Scientist: A tryptophan sits in a loop of the site on our target, indole-3-glycerol-phosphate synthase from the Parcubacteria group, with a proline and a phenylalanine nearby.

The target sequence is: MYKNIKIIAEVKTQSPFGYKSDNTWNELFKVANKIGDIISIHTDDRWGGSFDLIKKARSLTKKPILAKGIHERDEDIQKAIDAGADWVLVVGRIPRVHLEKCLIEPLTLQELKNIPESYKAVWNSRDLLNGKFKKESFEEARGLFKGWLCQASNIKTVDDIKKGAEAVLVGTYLLDFEKSVSYTQINSKYIG

The starting minibinder is: VDPKLLAFYRRYIRRVIRQGAAEARRQRARGELKQSPYEFVFDYAMNIAGSEDALRAIVREYM

Predicted complex (target, then binder):
Amino acid sequence: MYKNIKIIAEVKTQSPFGYKSDNTWNELFKVANKIGDIISIHTDDRWGGSFDLIKKARSLTKKPILAKGIHERDEDIQKAIDAGADWVLVVGRIPRVHLEKCLIEPLTLQELKNIPESYKAVWNSRDLLNGKFKKESFEEARGLFKGWLCQASNIKTVDDIKKGAEAVLVGTYLLDFEKSVSYTQINSKYIG
Amino acid sequence: VDPKLLAFYRRYIRRVIRQGAAEARRQRARGELKQSPYEFVFDYAMNIAGSEDALRAIVREYM
Repeated sequence: MYKNIKIIAEVKTQSPFGYKSDNTWNELFKVANKIGDIISIHTDDRWGGSFDLIKKARSLTKKPILAKGIHERDEDIQKAIDAGADWVLVVGRIPRVHLEKCLIEPLTLQELKNIPESYKAVWNSRDLLNGKFKKESFEEARGLFKGWLCQASNIKTVDDIKKGAEAVLVGTYLLDFEKSVSYTQINSKYIG
Repeated sequence: VDPKLLAFYRRYIRRVIRQGAAEARRQRARGELKQSPYEFVFDYAMNIAGSEDALRAIVREYM
């Protein structure tokens, strides 16, 4: 059931794993701003992002903005906030600043187990190094982590949303996902 | 593989190894460590990294 699940709609024009959108940043942003409860904007140029695009997004929407990126240093977190982000993704570590504004993305299930339940986490099913899907499932992650958990990657339609997701992060298949939201509203009544 | 992503992954693994070493020291202090510190850290990092080949390359360089 997805009715109470937050949609984090991601503007992604490319990836280092071969993905290249047929749509411009502006076209993807329009869709993301339409369907997202939160708009995810990449800060890394390998995903077609920049911190300046956070500033641009801030001028175009009043919706919350998630800065999507590795943000390996605490200064990257501050830079995203200064650019206008409301939330900041952090990969592979727990930051020492602005933790209340961070979503933590572990690379493995063991790392996820070490995240305190009071923090917000993202289980990303795509491997950061090779771009392939991880062996470990969202269901395994949900079983290990008792806090707020977002399901990320390989979400094409609303049918891909797993039980227990607090949010979904949709990037590559944003346009397919938009279509599926409309179809589900017409043909489905759920109690979640 | 993108060189900057590989460099990030290597730094991530080094941080994991340091975390494993700290955990091994804590368990030894409590009399709970069942392996050598090296074996514990290797197993800890293997569990987190998910790739034996990449981990072995990084562990050889770091340790």

Colleague: That is target Trp47, near Pro16 and Phe17, in a site made mostly of loops. The structures and binding effects here may be plausible, but all are computed and none is measured. Each step mutates the incumbent, the best binder so far.

Scientist: In the binder's first helix, Leu5 touches those three residues and target Leu128, Tyr9 meets target Leu129, and Arg15 hydrogen-bonds to the target's Gly92 backbone. Any binding benefit from p.Leu5Gln/p.Tyr9Val/p.Arg15Leu?

Colleague: None. It's a large predicted liability, with no reliable placement of the binder. Lost hydrophobic contact or the missing hydrogen bond could be responsible.

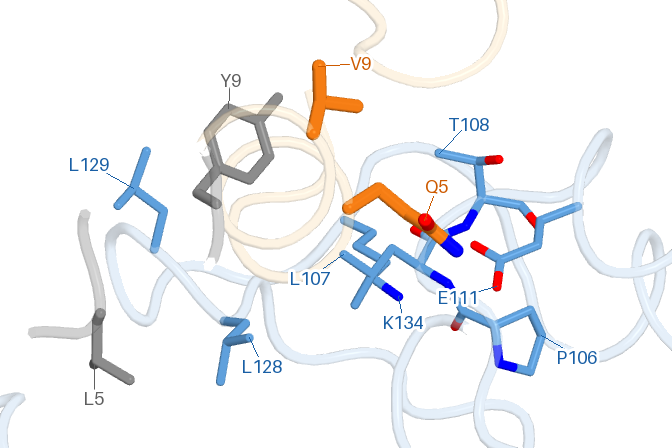
p.Leu5Gln and p.Tyr9Val laid onto the earlier pose near target Leu107, Leu128 and Leu129, with old side chains gray, new ones orange and target residues blue. In every panel, a dashed line is a polar contact in that particular model; the text counts only contacts that most of the models share.

Scientist: Take Leu5 again, along with Ile48 in the second helix, which touches target Gln110 and hydrogen-bonds through its backbone to target Thr108. How would you characterise the impact of p.Leu5Phe/p.Ile48Met on the bound state?

Colleague: It is predicted to be stabilised, giving a new incumbent. Phe5 adds target Arg46 and Ile70, and Met48 adds target Glu111, though binder Asp2 loses its salt bridge to Arg46. The ring may fill the hydrophobic patch better, but neither mutation is isolated.

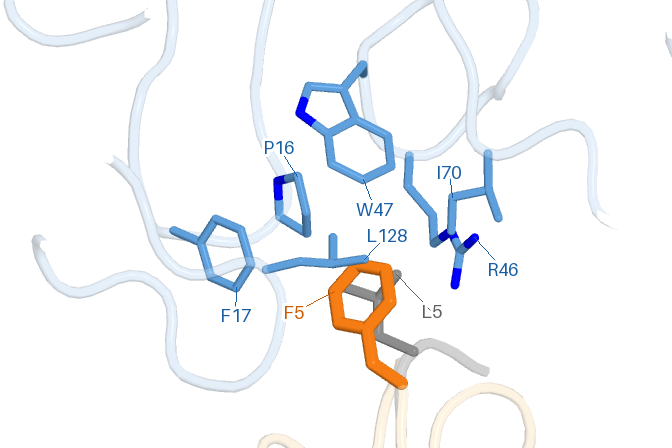
p.Leu5Phe among target Pro16, Phe17, Arg46, Trp47, Ile70 and Leu128.

Scientist: Binder Phe8 lies against target Ile70, Glu72 and Leu128, and Tyr9 is by target Leu129. Imagine a version differing only by p.Phe8Leu/p.Tyr9Trp. How would its affinity compare?

Colleague: Much lower than the incumbent's, by prediction, and no dependable complex emerges. Leucine may underfill one space, or tryptophan crowd the other.

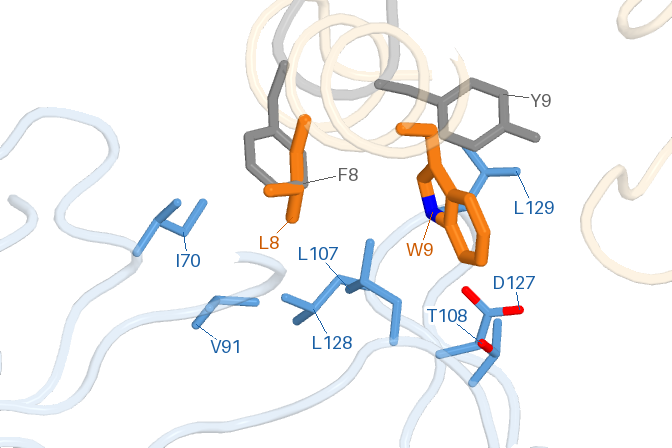
p.Phe8Leu and p.Tyr9Trp near target Ile70, Val91, Leu107, Asp127 and Leu128.

Scientist: Binder Asn47, in the second helix, touches target Gln110. Rate p.Asn47Phe as positive, negative or null for affinity.

Colleague: Negative, most likely, in the model. Phe47 still meets Gln110, and binder Phe8 even gains contacts, so these don't explain the decline. Perhaps an oily ring is poorly suited to that polar neighbour.

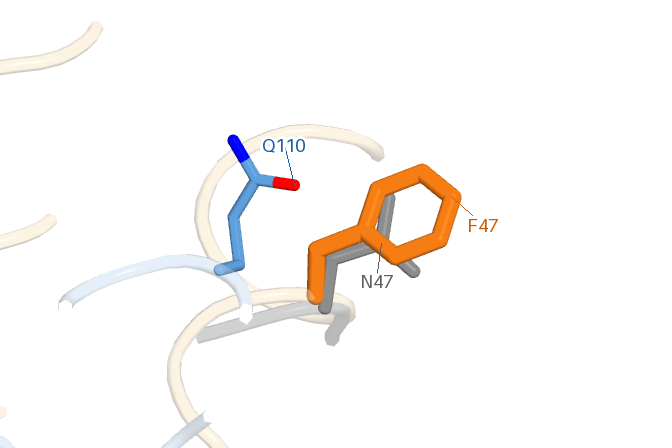
p.Asn47Phe beside target Gln110.

Scientist: Back to binder Arg15 and its bond to the target's Gly92 backbone. True or false: p.Arg15Gln binds less tightly than the incumbent.

Colleague: True, far less tightly as predicted, with no trustworthy pose. Glutamine can donate hydrogen bonds too, so arginine's reach or charge probably matters. This could also account for the first step.

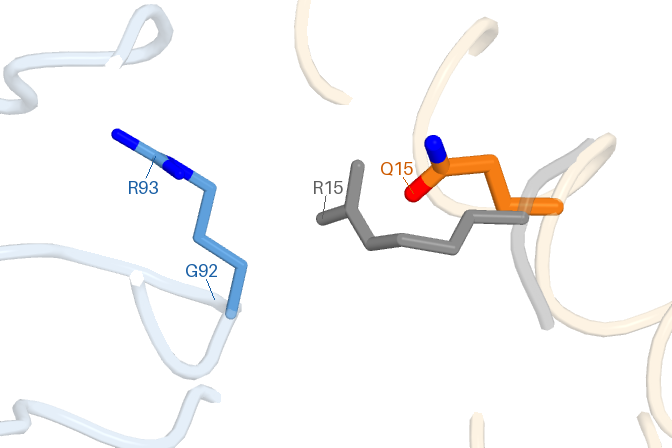
p.Arg15Gln near target Gly92 and Arg93.

Scientist: Binder Lys4 contacts target Pro16 and Arg46, Arg15 bonds to target Gly92, and Met48 meets target Thr108, Gln110 and Glu111. Is p.Lys4Tyr/p.Arg15Leu/p.Met48Lys an improvement?

Colleague: No, it's a long way backward in the prediction, and the docking is uncertain. Losing Arg15 may suffice, so this says little about the other mutations.

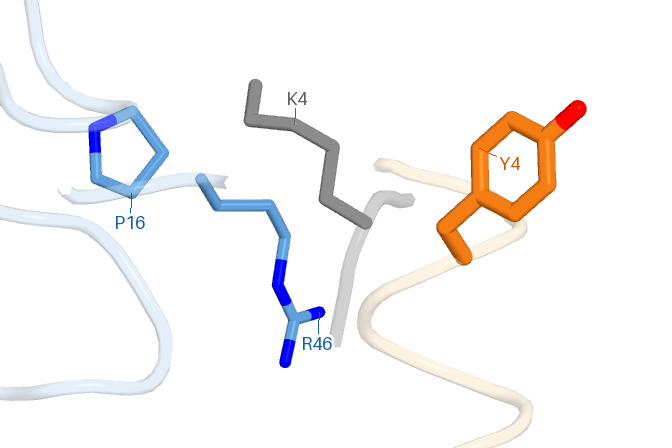
p.Lys4Tyr laid onto the earlier pose beside target Pro16 and Arg46.

Scientist: Binder Asp2 contacts target Phe17 and Leu129, and Phe5 occupies the tryptophan patch. Tyr12 rests against target Gly92, Leu107 and Glu111, hydrogen-bonding to the last. Any benefit from p.Asp2Tyr/p.Phe5Val/p.Tyr12Thr?

Colleague: None. The computed liability is large, and the binder finds no convincing position. Two rings give way to short, branched side chains that plausibly leave gaps, though the blame can't be divided.

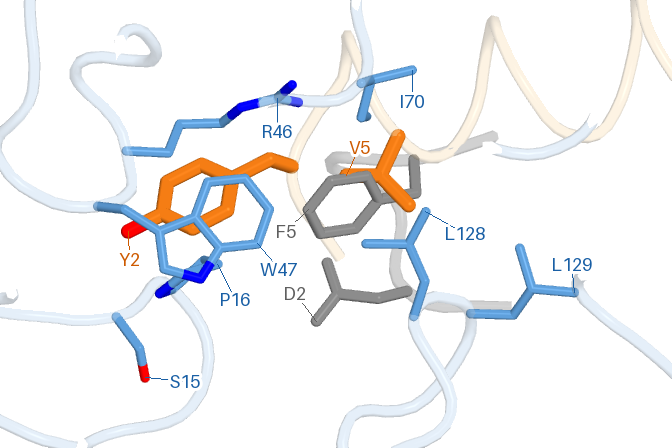
p.Phe5Val and p.Asp2Tyr laid onto the earlier pose near target Pro16, Arg46, Trp47 and Leu129.

Scientist: Binder Phe8 touches target Ile70, Glu72 and Leu128, while Arg11 forms a salt bridge with that glutamate. What does p.Phe8Leu/p.Arg11Leu do to the bound state?

Colleague: It is strongly destabilised in the model, leaving no credible arrangement. Leucine can neither pair with a charge nor match the ring's breadth, and either could matter.

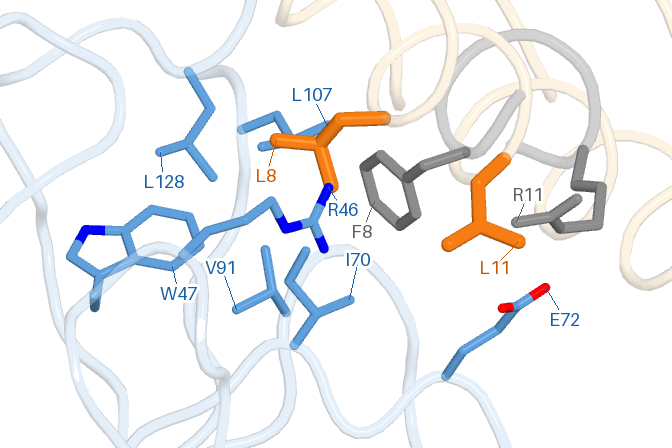
p.Phe8Leu and p.Arg11Leu near target Ile70, Glu72, Val91 and Leu128.

Scientist: Binder Phe5 and Phe8 share target Ile70 and Leu128. Suppose the only difference is p.Phe5Tyr/p.Phe8Gln. How does affinity compare?

Colleague: Predicted affinity is much lower, and the pose is unresolved. Both mutations bring polar groups to a greasy surface, where shedding their water is probably costly.

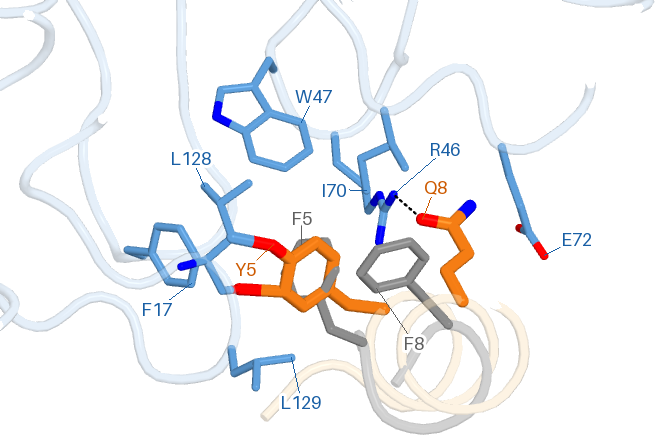
p.Phe5Tyr and p.Phe8Gln near target Phe17, Trp47, Ile70, Glu72 and Leu128.

Scientist: Binder Met48 touches target Gln110 and Glu111, with a backbone bond to Thr108. Is p.Met48Ile positive, negative or null?

Colleague: Null, most likely, by computation, so the incumbent stays. Ile48 loses Glu111 but keeps the rest. That suggests Phe5 supplied the earlier gain.

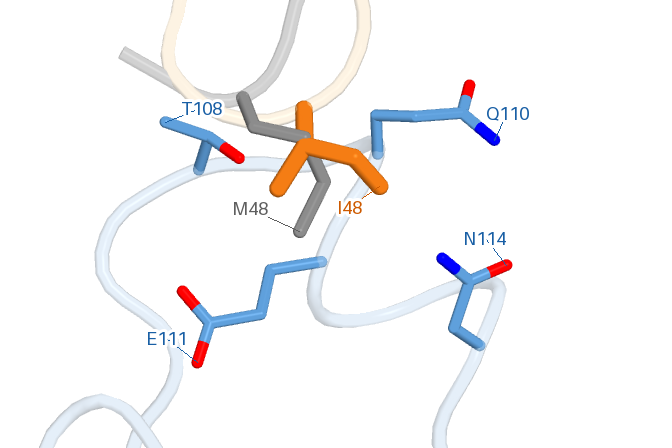
p.Met48Ile near target Thr108, Gln110, Glu111 and Asn114.

Scientist: Met48 has those same partners, while binder Phe42 and Tyr62, in the second and third helices, have no lasting target contact. True or false: p.Phe42Arg/p.Met48Ile/p.Tyr62Leu binds less tightly.

Colleague: False; it is predicted to bind more tightly, and all three mutations enter the incumbent. Ile48 keeps the backbone bond and touches target Glu111, while Arg42 and Leu62 stay off the interface. Since p.Met48Ile alone is neutral, the others may help through the binder's fold. The contacts don't explain it.

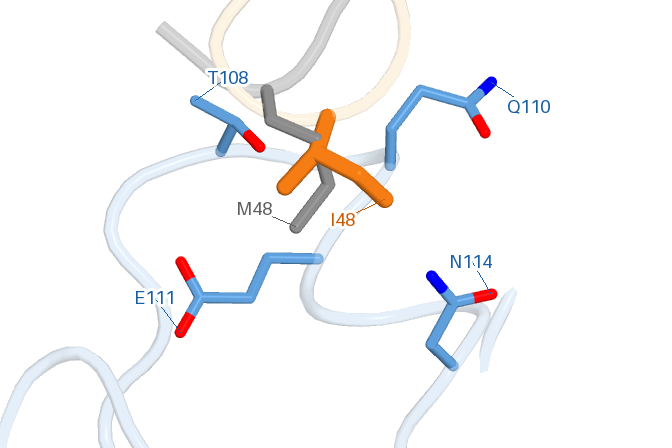
p.Met48Ile beside target Thr108, Gln110, Glu111 and Asn114.

Scientist: Binder Phe5 sits by target Trp47, Arg11 pairs with target Glu72, and Tyr12 bonds to target Glu111. Is p.Phe5Ile/p.Arg11His/p.Tyr12Ala an improvement?

Colleague: No, the model makes it a major setback, without a believable complex. Histidine is shorter than arginine and mostly uncharged, and alanine has neither ring nor hydroxyl, so several supports may go at once.

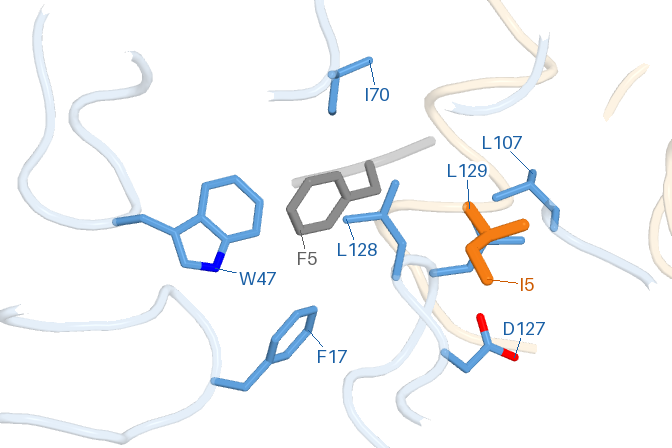
p.Phe5Ile laid onto the earlier pose near target Phe17, Trp47, Ile70 and Leu128.

Scientist: Binder Arg11 has that salt bridge, and Ile48 contacts target Thr108 and Glu111. Does p.Arg11Asn/p.Ile48Ser bring any benefit?

Colleague: None. It's a heavy predicted liability. Asn11 hydrogen-bonds to target Glu72 without the charge pairing, and Ser48 only grazes target Thr108 and Gln110, its backbone bond gone. Either loss could loosen the interface.

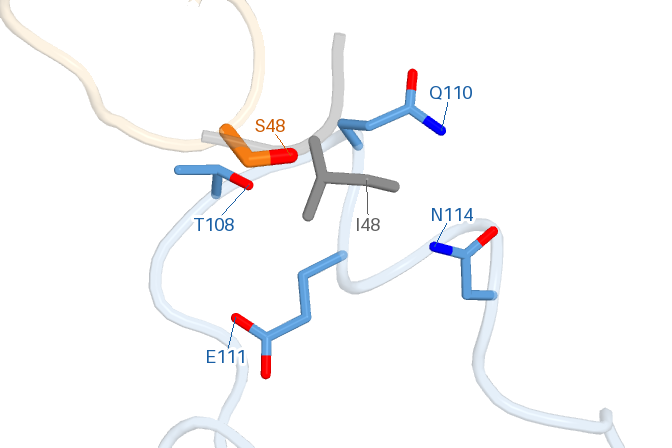
p.Ile48Ser near target Thr108, Gln110, Glu111 and Asn114.

Scientist: Binder Glu52, in the loop after the second helix, makes no persistent target contact. How does p.Glu52Asn affect the bound state?

Colleague: It is stabilised in the prediction, and this becomes the incumbent. Asn52 hydrogen-bonds to target Asp127, so a neutral donor probably relieves repulsion between two acids. Binder Leu6, Phe8 and Tyr9 gain hydrophobic contacts, while Asp2 and Lys4 lose some of their hold.

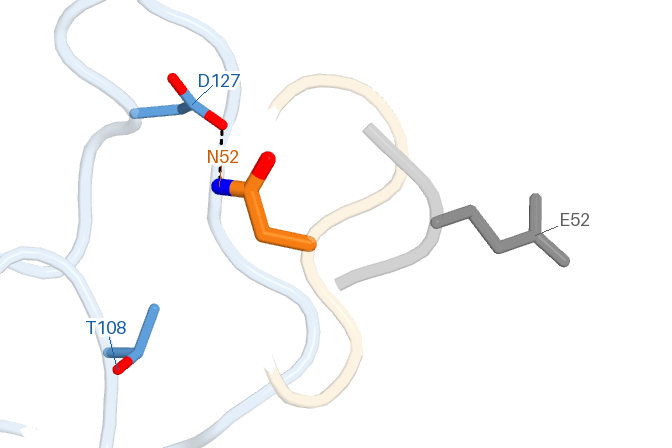
p.Glu52Asn near target Thr108 and Asp127, with the old binder laid onto the new pose.

Scientist: Binder Leu6 touches target Leu129. Tyr9 now nestles against target Leu107, Leu128 and Leu129, hydrogen-bonding to Asp127 and the Leu128 and Leu129 backbone. Ile48 meets target Thr108 and Gln110. With only p.Leu6Phe/p.Tyr9Trp/p.Ile48Leu changed, how would affinity compare?

Colleague: It is expected to be far lower. Trp9 keeps the leucines but loses the hydrogen bonds, Phe6 leaves the target, and Leu48 scarcely reaches it. Asn52 also loses target Asp127. Hydrophobic bulk apparently can't replace those bonds, though no single mutation is isolated.

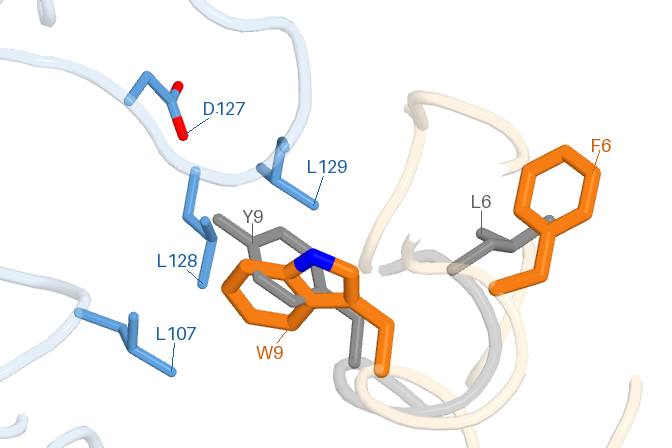
p.Tyr9Trp and p.Leu6Phe near target Leu107, Asp127, Leu128 and Leu129.

Scientist: Binder Phe5 spans target Pro16, Phe17, Arg46, Trp47, Ile70, Leu128 and Leu129. How do you rate p.Phe5Ile alone?

Colleague: Most likely null for predicted affinity, so Phe5 stays. Ile5 retains only target Trp47, Leu128 and Leu129, which may be enough in this incumbent. The earlier setback involving Ile5 therefore more probably comes from binder positions 11 and 12.

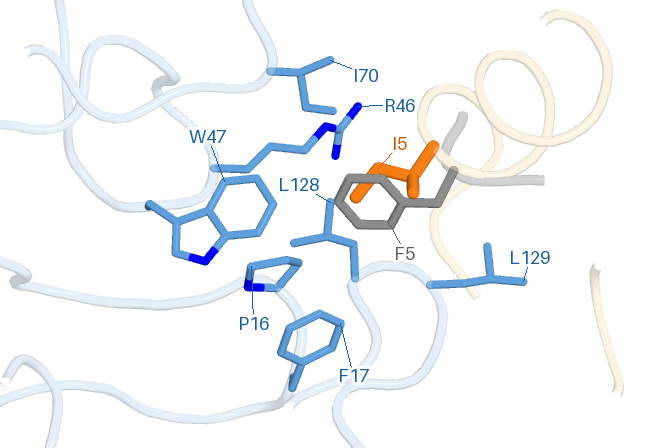
p.Phe5Ile among target Pro16, Phe17, Trp47, Ile70, Leu128 and Leu129.

Scientist: Binder Phe8 contacts target Ile70, Glu72, Val91 and Leu128, Arg11 pairs with Glu72, and Asn47 just brushes target Gln110. True or false: p.Phe8Val/p.Arg11Tyr/p.Asn47Ser binds less tightly.

Colleague: True, the predicted binding is much weaker, and no placement is secure. A cavity at binder position 8 and the lost salt bridge are plausible causes.

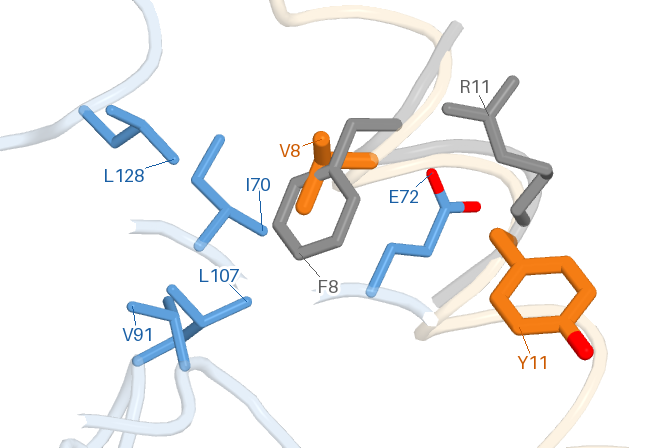
p.Phe8Val and p.Arg11Tyr near target Ile70, Glu72, Val91, Leu107 and Leu128.

Scientist: Which design comes out best overall?

Colleague: The one carrying p.Leu5Phe/p.Phe42Arg/p.Glu52Asn/p.Tyr62Leu, with position 48 back at isoleucine. It is predicted to bind far better than the start, with a confidently modelled interface.

Its sequence is: VDPKFLAFYRRYIRRVIRQGAAEARRQRARGELKQSPYEFVRDYAMNIAGSNDALRAIVRELM

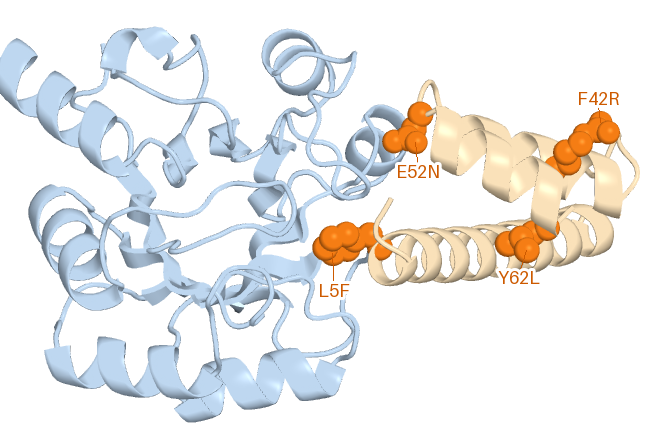
The final complex, with the target pale blue, the binder pale orange and side chains that differ from the start as orange spheres.

Scientist: So what does this target want from a binder?

Colleague: The predictions favor a first helix with a hydrophobic face and well-placed polar groups. Binder position 5 suits phenylalanine against target Trp47 and Leu128, though isoleucine serves in the final background. Phe8 covers target Ile70 and Val91, while Tyr9 and Tyr12 combine ring contact with hydrogen bonds to target Asp127 and Glu111. Arg11 pairs with target Glu72, and Arg15 reaches the target's Gly92 backbone. Of these five, only Arg15 is mutated alone, so the case for the others is less direct.

Beyond that helix, they favor isoleucine or methionine at binder position 48, preserving the backbone bond to target Thr108, and a neutral donor at 52 facing target Asp127. In the final model, binder Ser51, Asp53 and Leu55 also meet target Glu136, Lys135 and Leu107, respectively. The predictions argue against shortening Arg15, an acid at 52 or phenylalanine at 47 and, more tentatively, against small or polar replacements for the first helix's rings, tryptophan at 9, or losing the charge at 11.